The target was an anti-sigma regulatory factor (Ser/Thr protein kinase) from Actinokineospora.

Target sequence: MTTHQDLAVFSTTVPARAEQLAPLRGRIRGWLAGLRVPTAVRQDVVLAAHEAISDAIDQPRDDRDATVTLHWDRDVVVLTAVDHFTWTARAQHGEHPGERRLRVISRVAERVDLDIDADRGTLTAYFSVPRVIQSR

Starting minibinder sequence: PMTVEELIAKAKKLIEENDDFAKIARILKEAFQNANPEQRKEIKELLDKAGDKQYEQIKKSRKENQ

Structure prediction before any mutation:
Amino acid sequence: MTTHQDLAVFSTTVPARAEQLAPLRGRIRGWLAGLRVPTAVRQDVVLAAHEAISDAIDQPRDDRDATVTLHWDRDVVVLTAVDHFTWTARAQHGEHPGERRLRVISRVAERVDLDIDADRGTLTAYFSVPRVIQSR
Amino acid sequence: PMTVEELIAKAKKLIEENDDFAKIARILKEAFQNANPEQRKEIKELLDKAGDKQYEQIKKSRKENQ
């Protein structure tokens, strides 16, 4: 058995606090770069993960953690965020903050699935990794 | 305030019209809070359908932009 199991899956649980965002972005970017994921896709994944964790941070909660998982499945990077997008806050200025964040994620991801439950939600976002075509 | 049934009906209309996934998801999440178990099952199915429609639209758009 090789020691490559960490090359295909990244998973981290951090306190849902703003000071965790920059370290989280750096870790995700480094992991994707190590797998040679194209820069444009890396930026999209980092943005989506940032938005998912920011939603958890914005809502008052007792010392909750946020879990982010990244998985490379052939031609697709898969982002999973758990315990987030529990949109119980009332709309402000005609739009829910969670809706705005999900719209940003949906703009950069190829596909977004949302699985909801009474106490939590799971967001799964898919990012295609295109083959690099060397042409002019 | 809209009832669960009214929210579900609104979501179905938006899905049929291929409207914004984030808007549909918010409406279905709002419905979920007061939904009974059968309505919650339907809401989850509608979320899956909305995601499928968005994915189909993205695939179609990419094919046309070659």

Every structure and effect described here was predicted by computer, with nothing measured in the lab.

## Variant 1: L47I

Leu47, in the binder's third helix, rested against the target's Ile116. Changing it to isoleucine left predicted affinity about the same, and the starting design was kept. Ile47 touched both Ile116 and Leu114, so this hydrophobic stretch of target strand seemed to accept either shape. The binder's Arg62 also lost its salt bridge to the target's Glu110, at no evident net cost.

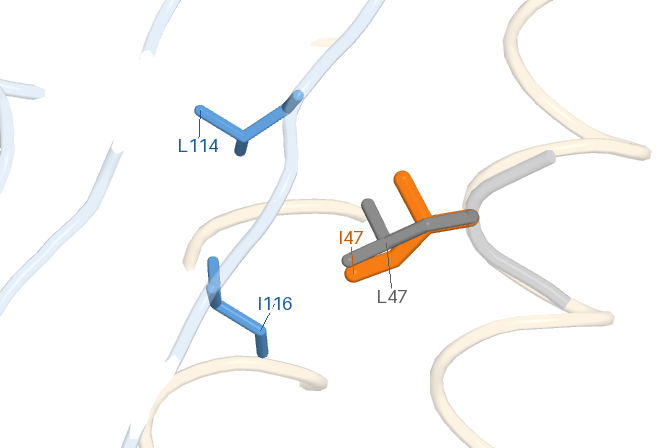
L47I beside the target's Leu114 and Ile116, with the old side chain gray, the new one orange and target residues blue. Each close-up shows one of several predicted models, with close polar atoms joined by dashes; the text goes by what most predictions agree on, which may be fewer bonds.

## Variant 2: F21M

Phe21, in the binder's second helix, lay against the target's Leu102 and Val112. The methionine variant ranked lower and was dropped. Met21 only grazed those residues and Ser106. A broad, rigid ring probably filled this hydrophobic spot between target helix and strand better than a slim, flexible chain.

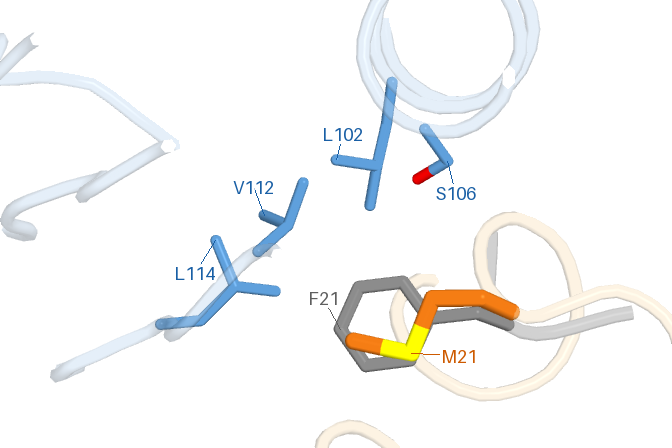
F21M with the target's Leu102, Ser106, Val112 and Leu114.

## Variant 3: K29N

Further along the second helix, the binder's Lys29 touched the target's Thr86, Trp87 and Ile116. Predicted affinity was lower with asparagine, so lysine stayed. Asn29 reached only Ile116, and losing all contact with the loop bearing Thr86 and Trp87 may have been the cost.

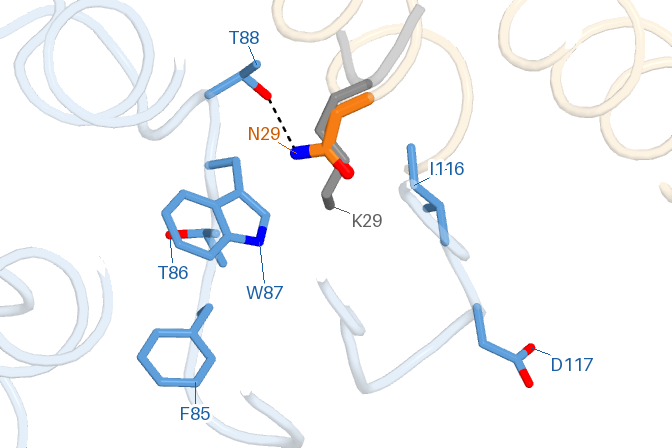
K29N near the target's Thr86, Trp87 and Ile116.

## Variant 4: K29E

This mutation reversed the charge of the same binder lysine, which spanned the target's Thr86, Trp87 and Ile116. The variant ranked far lower and was rejected. It could not be placed reliably on the target, so there were no contacts to read. A negative charge may have been unwelcome near the target's acidic Asp117.

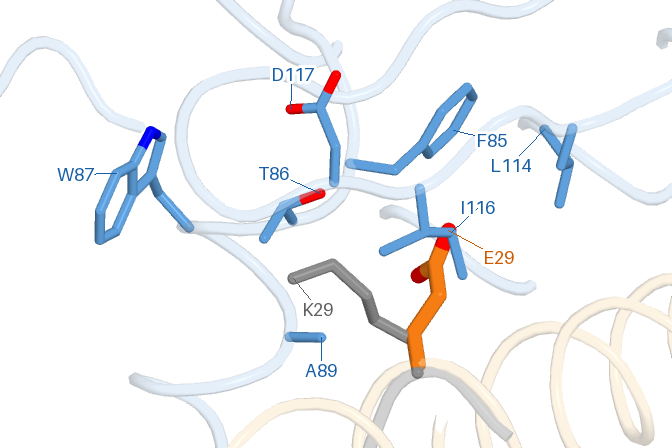
K29E among the target's Thr86, Trp87, Ile116 and Asp117.

## Variant 5: R62Q

Arg62, late in the binder's third helix, formed a salt bridge with the target's Glu110. Glutamine gave lower predicted affinity and was not kept. Gln62 made no consistent contact with the target. Lost reach or positive charge may have mattered, but the bridge alone was an incomplete explanation, since L47I had shed it without penalty.

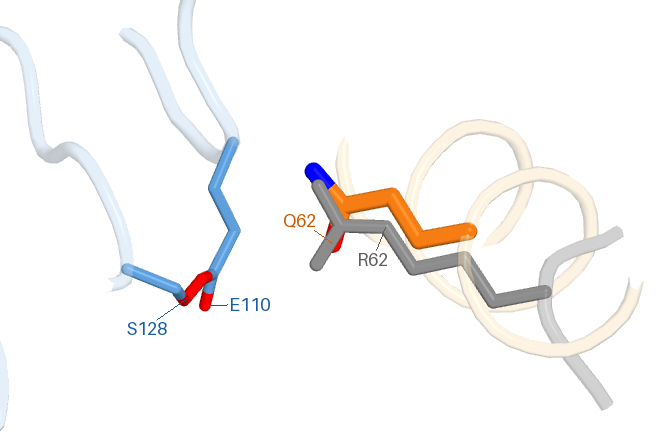
R62Q with the target's Glu110 and Ser128.

## Variant 6: Y55Q

The binder's Tyr55, in the third helix, leaned on the target's Glu110 and Arg111. With glutamine there the variant ranked higher and became the best design so far. Gln55 kept both contacts and hydrogen-bonded to both residues. An amide can both donate and accept hydrogen bonds, which likely suited this charged strand better than an aromatic ring. Elsewhere, the binder's Lys44 gained a salt bridge to the target's Asp117, while Arg62 lost its bridge to Glu110.

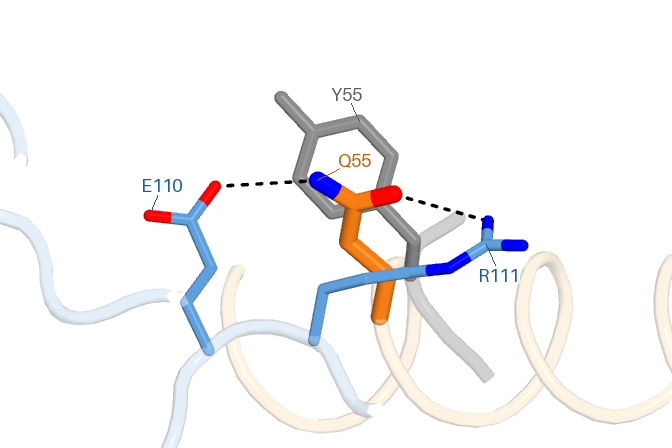
Y55Q against the target's Glu110 and Arg111.

## Variant 7: G51L

A turn earlier in that helix, the binder's Gly51 made only glancing contact with the target's Arg111 and Val112. Leucine sent predicted affinity far lower, and the Y55Q design stood. No trustworthy arrangement of the complex emerged. The helix probably ran too close to the target strand here to admit a bulky side chain.

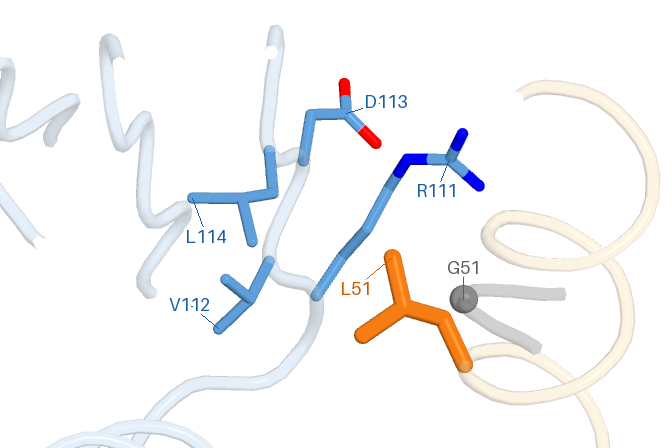
G51L facing the target's strand from Arg111 to Leu114.

## Variant 8: I58V

Ile58, in the binder's third helix, brushed the target's Ser106, Arg107, Ala109 and Glu110. Trimming it to valine raised predicted affinity, and I58V joined Y55Q in the best design so far. Val58 brushed the same residues, so its own contacts did not explain the gain. However, the binder's Gln54 acquired hydrogen bonds to the backbone of the target's Ala109 and Val112, suggesting that the smaller side chain let the helix settle more favorably.

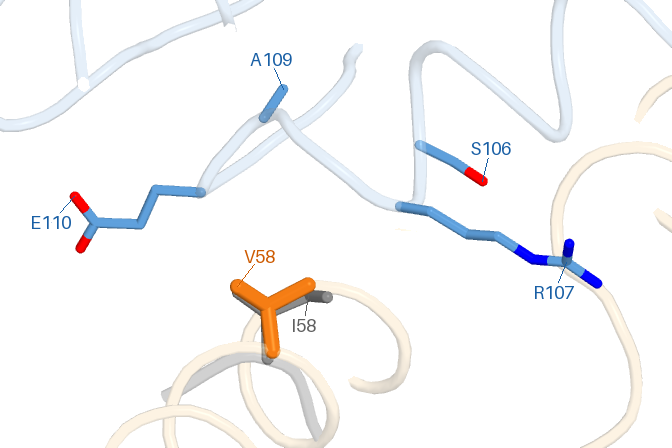
I58V beside the target's Ser106, Arg107, Ala109 and Glu110.

## Variant 9: G51S

The binder's Gly51, still just skimming the target's Arg111 and Val112, was changed to serine. This variant ranked higher, and G51S was carried forward with Y55Q and I58V. Ser51 hydrogen-bonded to the target's Val112 backbone and to Asp113. Serine was apparently small enough to fit where leucine had not, while offering a hydroxyl to the strand's polar groups.

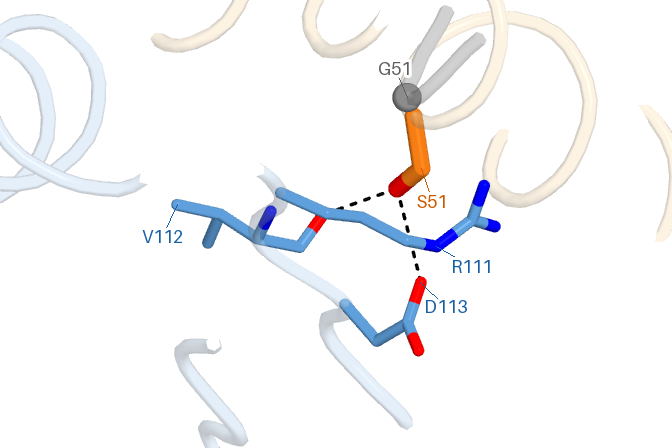
G51S with the target's Arg111, Val112 and Asp113.

## Variant 10: D48Y

Asp48, in the binder's third helix, formed a salt bridge with the target's Arg111 but also sat near the like-charged Asp113. Tyrosine made no appreciable difference to the ranking and was not adopted. Tyr48 touched Arg111 only lightly. Removing an attraction and a repulsion together may have roughly balanced out.

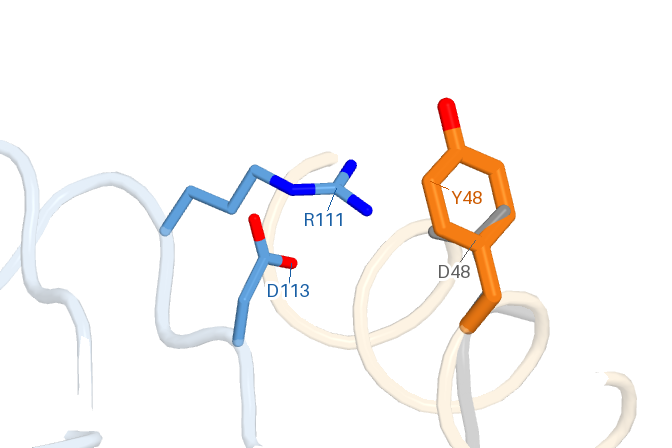
D48Y near the target's Arg111 and Asp113.

## Variant 11: K29T

In the best design so far, the binder's Lys29 touched the target's Thr86, Trp87 and Ile116 and hydrogen-bonded to the Ala118 backbone. Predicted affinity held about steady with threonine, and lysine was retained. Thr29 contacted only Thr86, so a long, positive side chain was evidently not essential here. Keeping Thr86 might have set threonine apart from asparagine, but the two were tried in different backgrounds, and the contacts did not settle the matter.

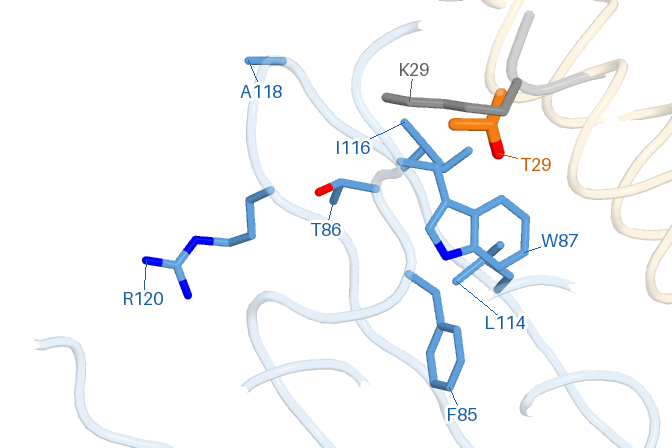
K29T with the target's Thr86, Trp87, Ile116 and Ala118.

## Variant 12: S51A

This mutation removed the hydroxyl through which the binder's Ser51 bonded to the target's Val112 backbone and Asp113. The variant ranked lower, so serine remained. Ala51 merely grazed Arg111, Val112 and Asp113, and the binder's Lys44 and Gln54 lost hydrogen bonds to the target backbone at Ile116 and Ala109, respectively. Alanine is small and favors helices, so serine's advantage most likely came from hydrogen bonding.

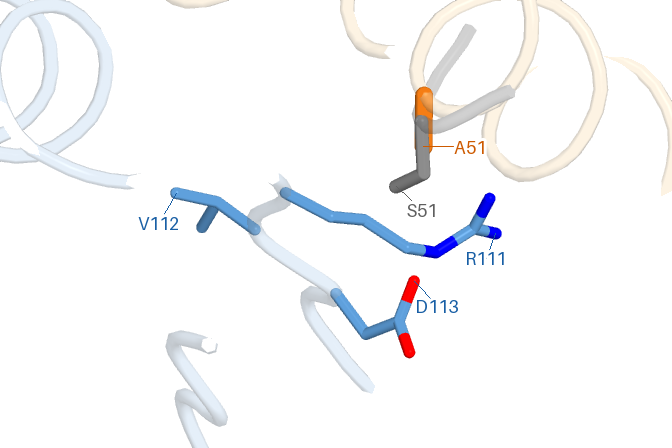
S51A opposite the target's Arg111, Val112 and Asp113.

## Variant 13: D48T

Threonine replaced the binder's Asp48, which lay between the target's attracting Arg111 and repelling Asp113. The ranking was essentially unchanged, and the mutation was left out. Thr48 had only faint contact with Arg111. Similar results from a large and a small neutral residue suggested that the aspartate contributed little on balance.

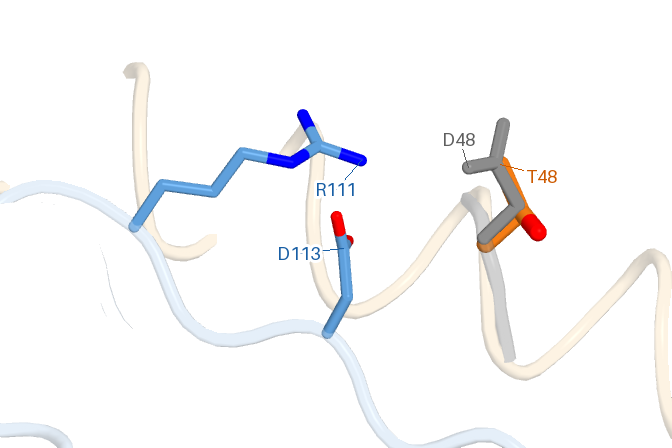
D48T alongside the target's Arg111 and Asp113.

## Variant 14: A22L

Ala22, in the binder's second helix, nestled against Glu99, Leu102 and Arg103 of a target helix. Predicted affinity was far lower with leucine, which was discarded. Leu22 kept those contacts and added Trp87, but the binder's Phe21 shifted from the target's Leu102 toward Leu114, and the binder's Asp20 lost its close fit against Arg103. The extra bulk probably pushed its neighbors out of place, outweighing the added contact.

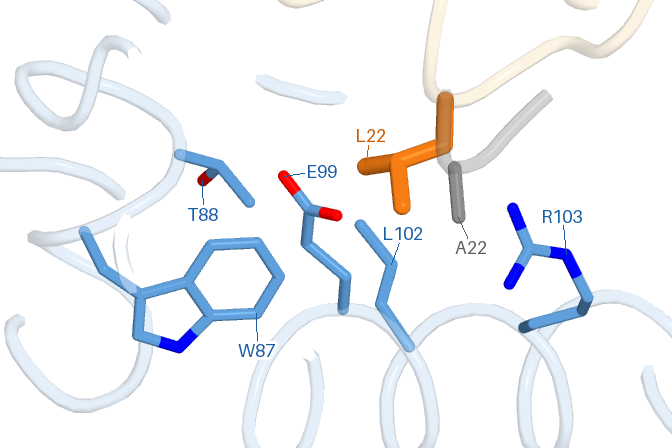
A22L amid the target's Trp87, Glu99, Leu102 and Arg103.

## Variant 15: R26Y

A turn further on, the binder's Arg26 made a salt bridge with the target's Glu99. The tyrosine variant ranked about level with the best design so far and did not replace it. Tyr26 lay across the target's His96, Gly98, Glu99 and Leu102. Wider contact through the ring may have compensated for the lost charge pair.

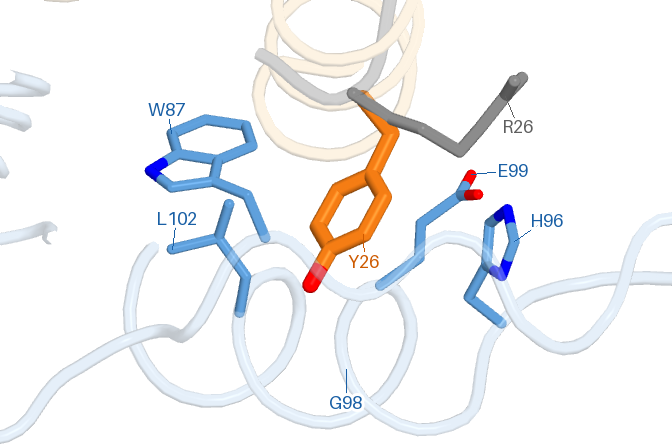
R26Y with the target's His96, Gly98, Glu99 and Leu102.

## Variant 16: R26W

The same binder arginine, paired with the target's Glu99, was exchanged for tryptophan. Predicted affinity hardly moved, and arginine stayed. Trp26 rested on the target's His96, Gly98 and Glu99. Unlike position 22, this site appeared roomy, with aromatic contact serving about as well as a salt bridge.

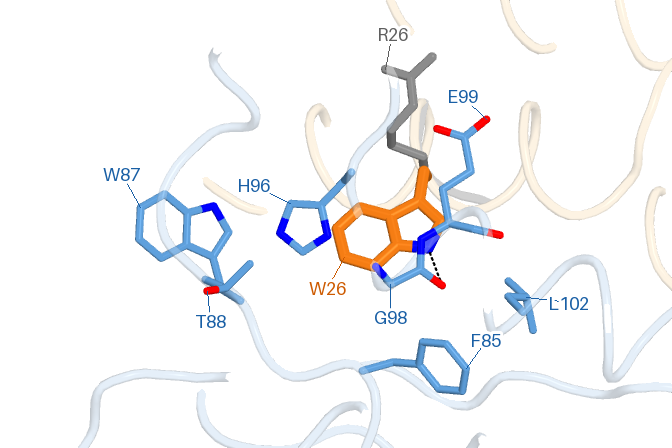
R26W against the target's His96, Gly98 and Glu99.

## Variant 17: K23Q

Lys23, in the binder's second helix, had only marginal contact with the target's Glu99. Glutamine left the ranking much as it was and was not taken up. Gln23 lightly touched the target's Glu99 and Arg103, and the position was probably too peripheral for its charge to matter much.

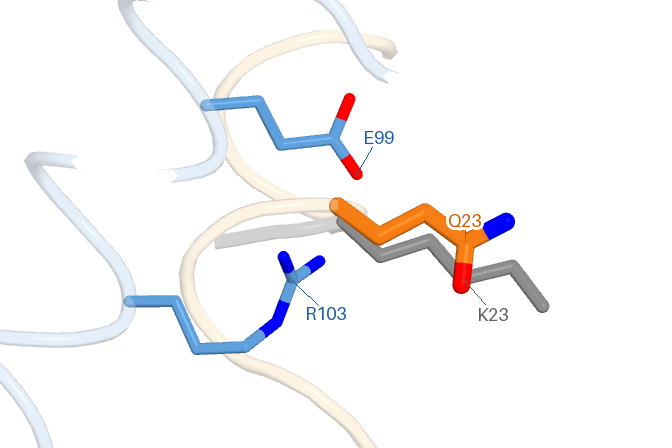
K23Q near the target's Glu99 and Arg103.

## The final design

The best design overall carried G51S, Y55Q and I58V, all in the third helix. It ranked far higher than the starting design, and its interface was predicted with confidence.

Final sequence: PMTVEELIAKAKKLIEENDDFAKIARILKEAFQNANPEQRKEIKELLDKASDKQQEQVKKSRKENQ

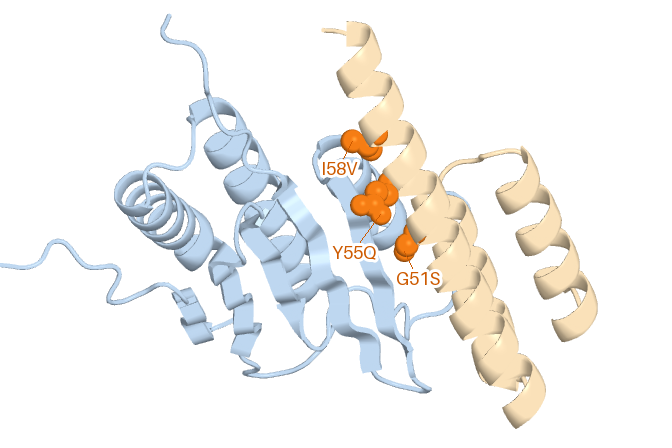
The whole final complex, with the target pale blue, the binder pale orange and the side chains that differ from the start as orange spheres.

## What this target wanted from a binder

Along the target's strand from Glu110 to Asp113, the predictions favored modestly sized binder side chains and hydrogen bonding: serine at 51, glutamine at 55 and the smaller valine at 58. The binder's Gln54 bonded to the target backbone, while Asp52 and Lys59 paired with the target's Arg111 and Glu110, though these three were never varied. Arginine was preferred to glutamine at binder position 62.

Around the target's Leu102, the predictions favored phenylalanine at binder position 21 and a small alanine at 22. The binder's Phe32 and Leu47 covered the target's Ile116, and isoleucine served equally well at 47. Binder positions 23, 26 and 48 tolerated the substitutions tried, without gain.

The changes to avoid, judging by predicted affinity, were above all leucine's bulk at binder positions 22 or 51 and glutamate's negative charge at 29. Smaller penalties came from asparagine at 29, methionine at 21 and removing the hydroxyl at 51.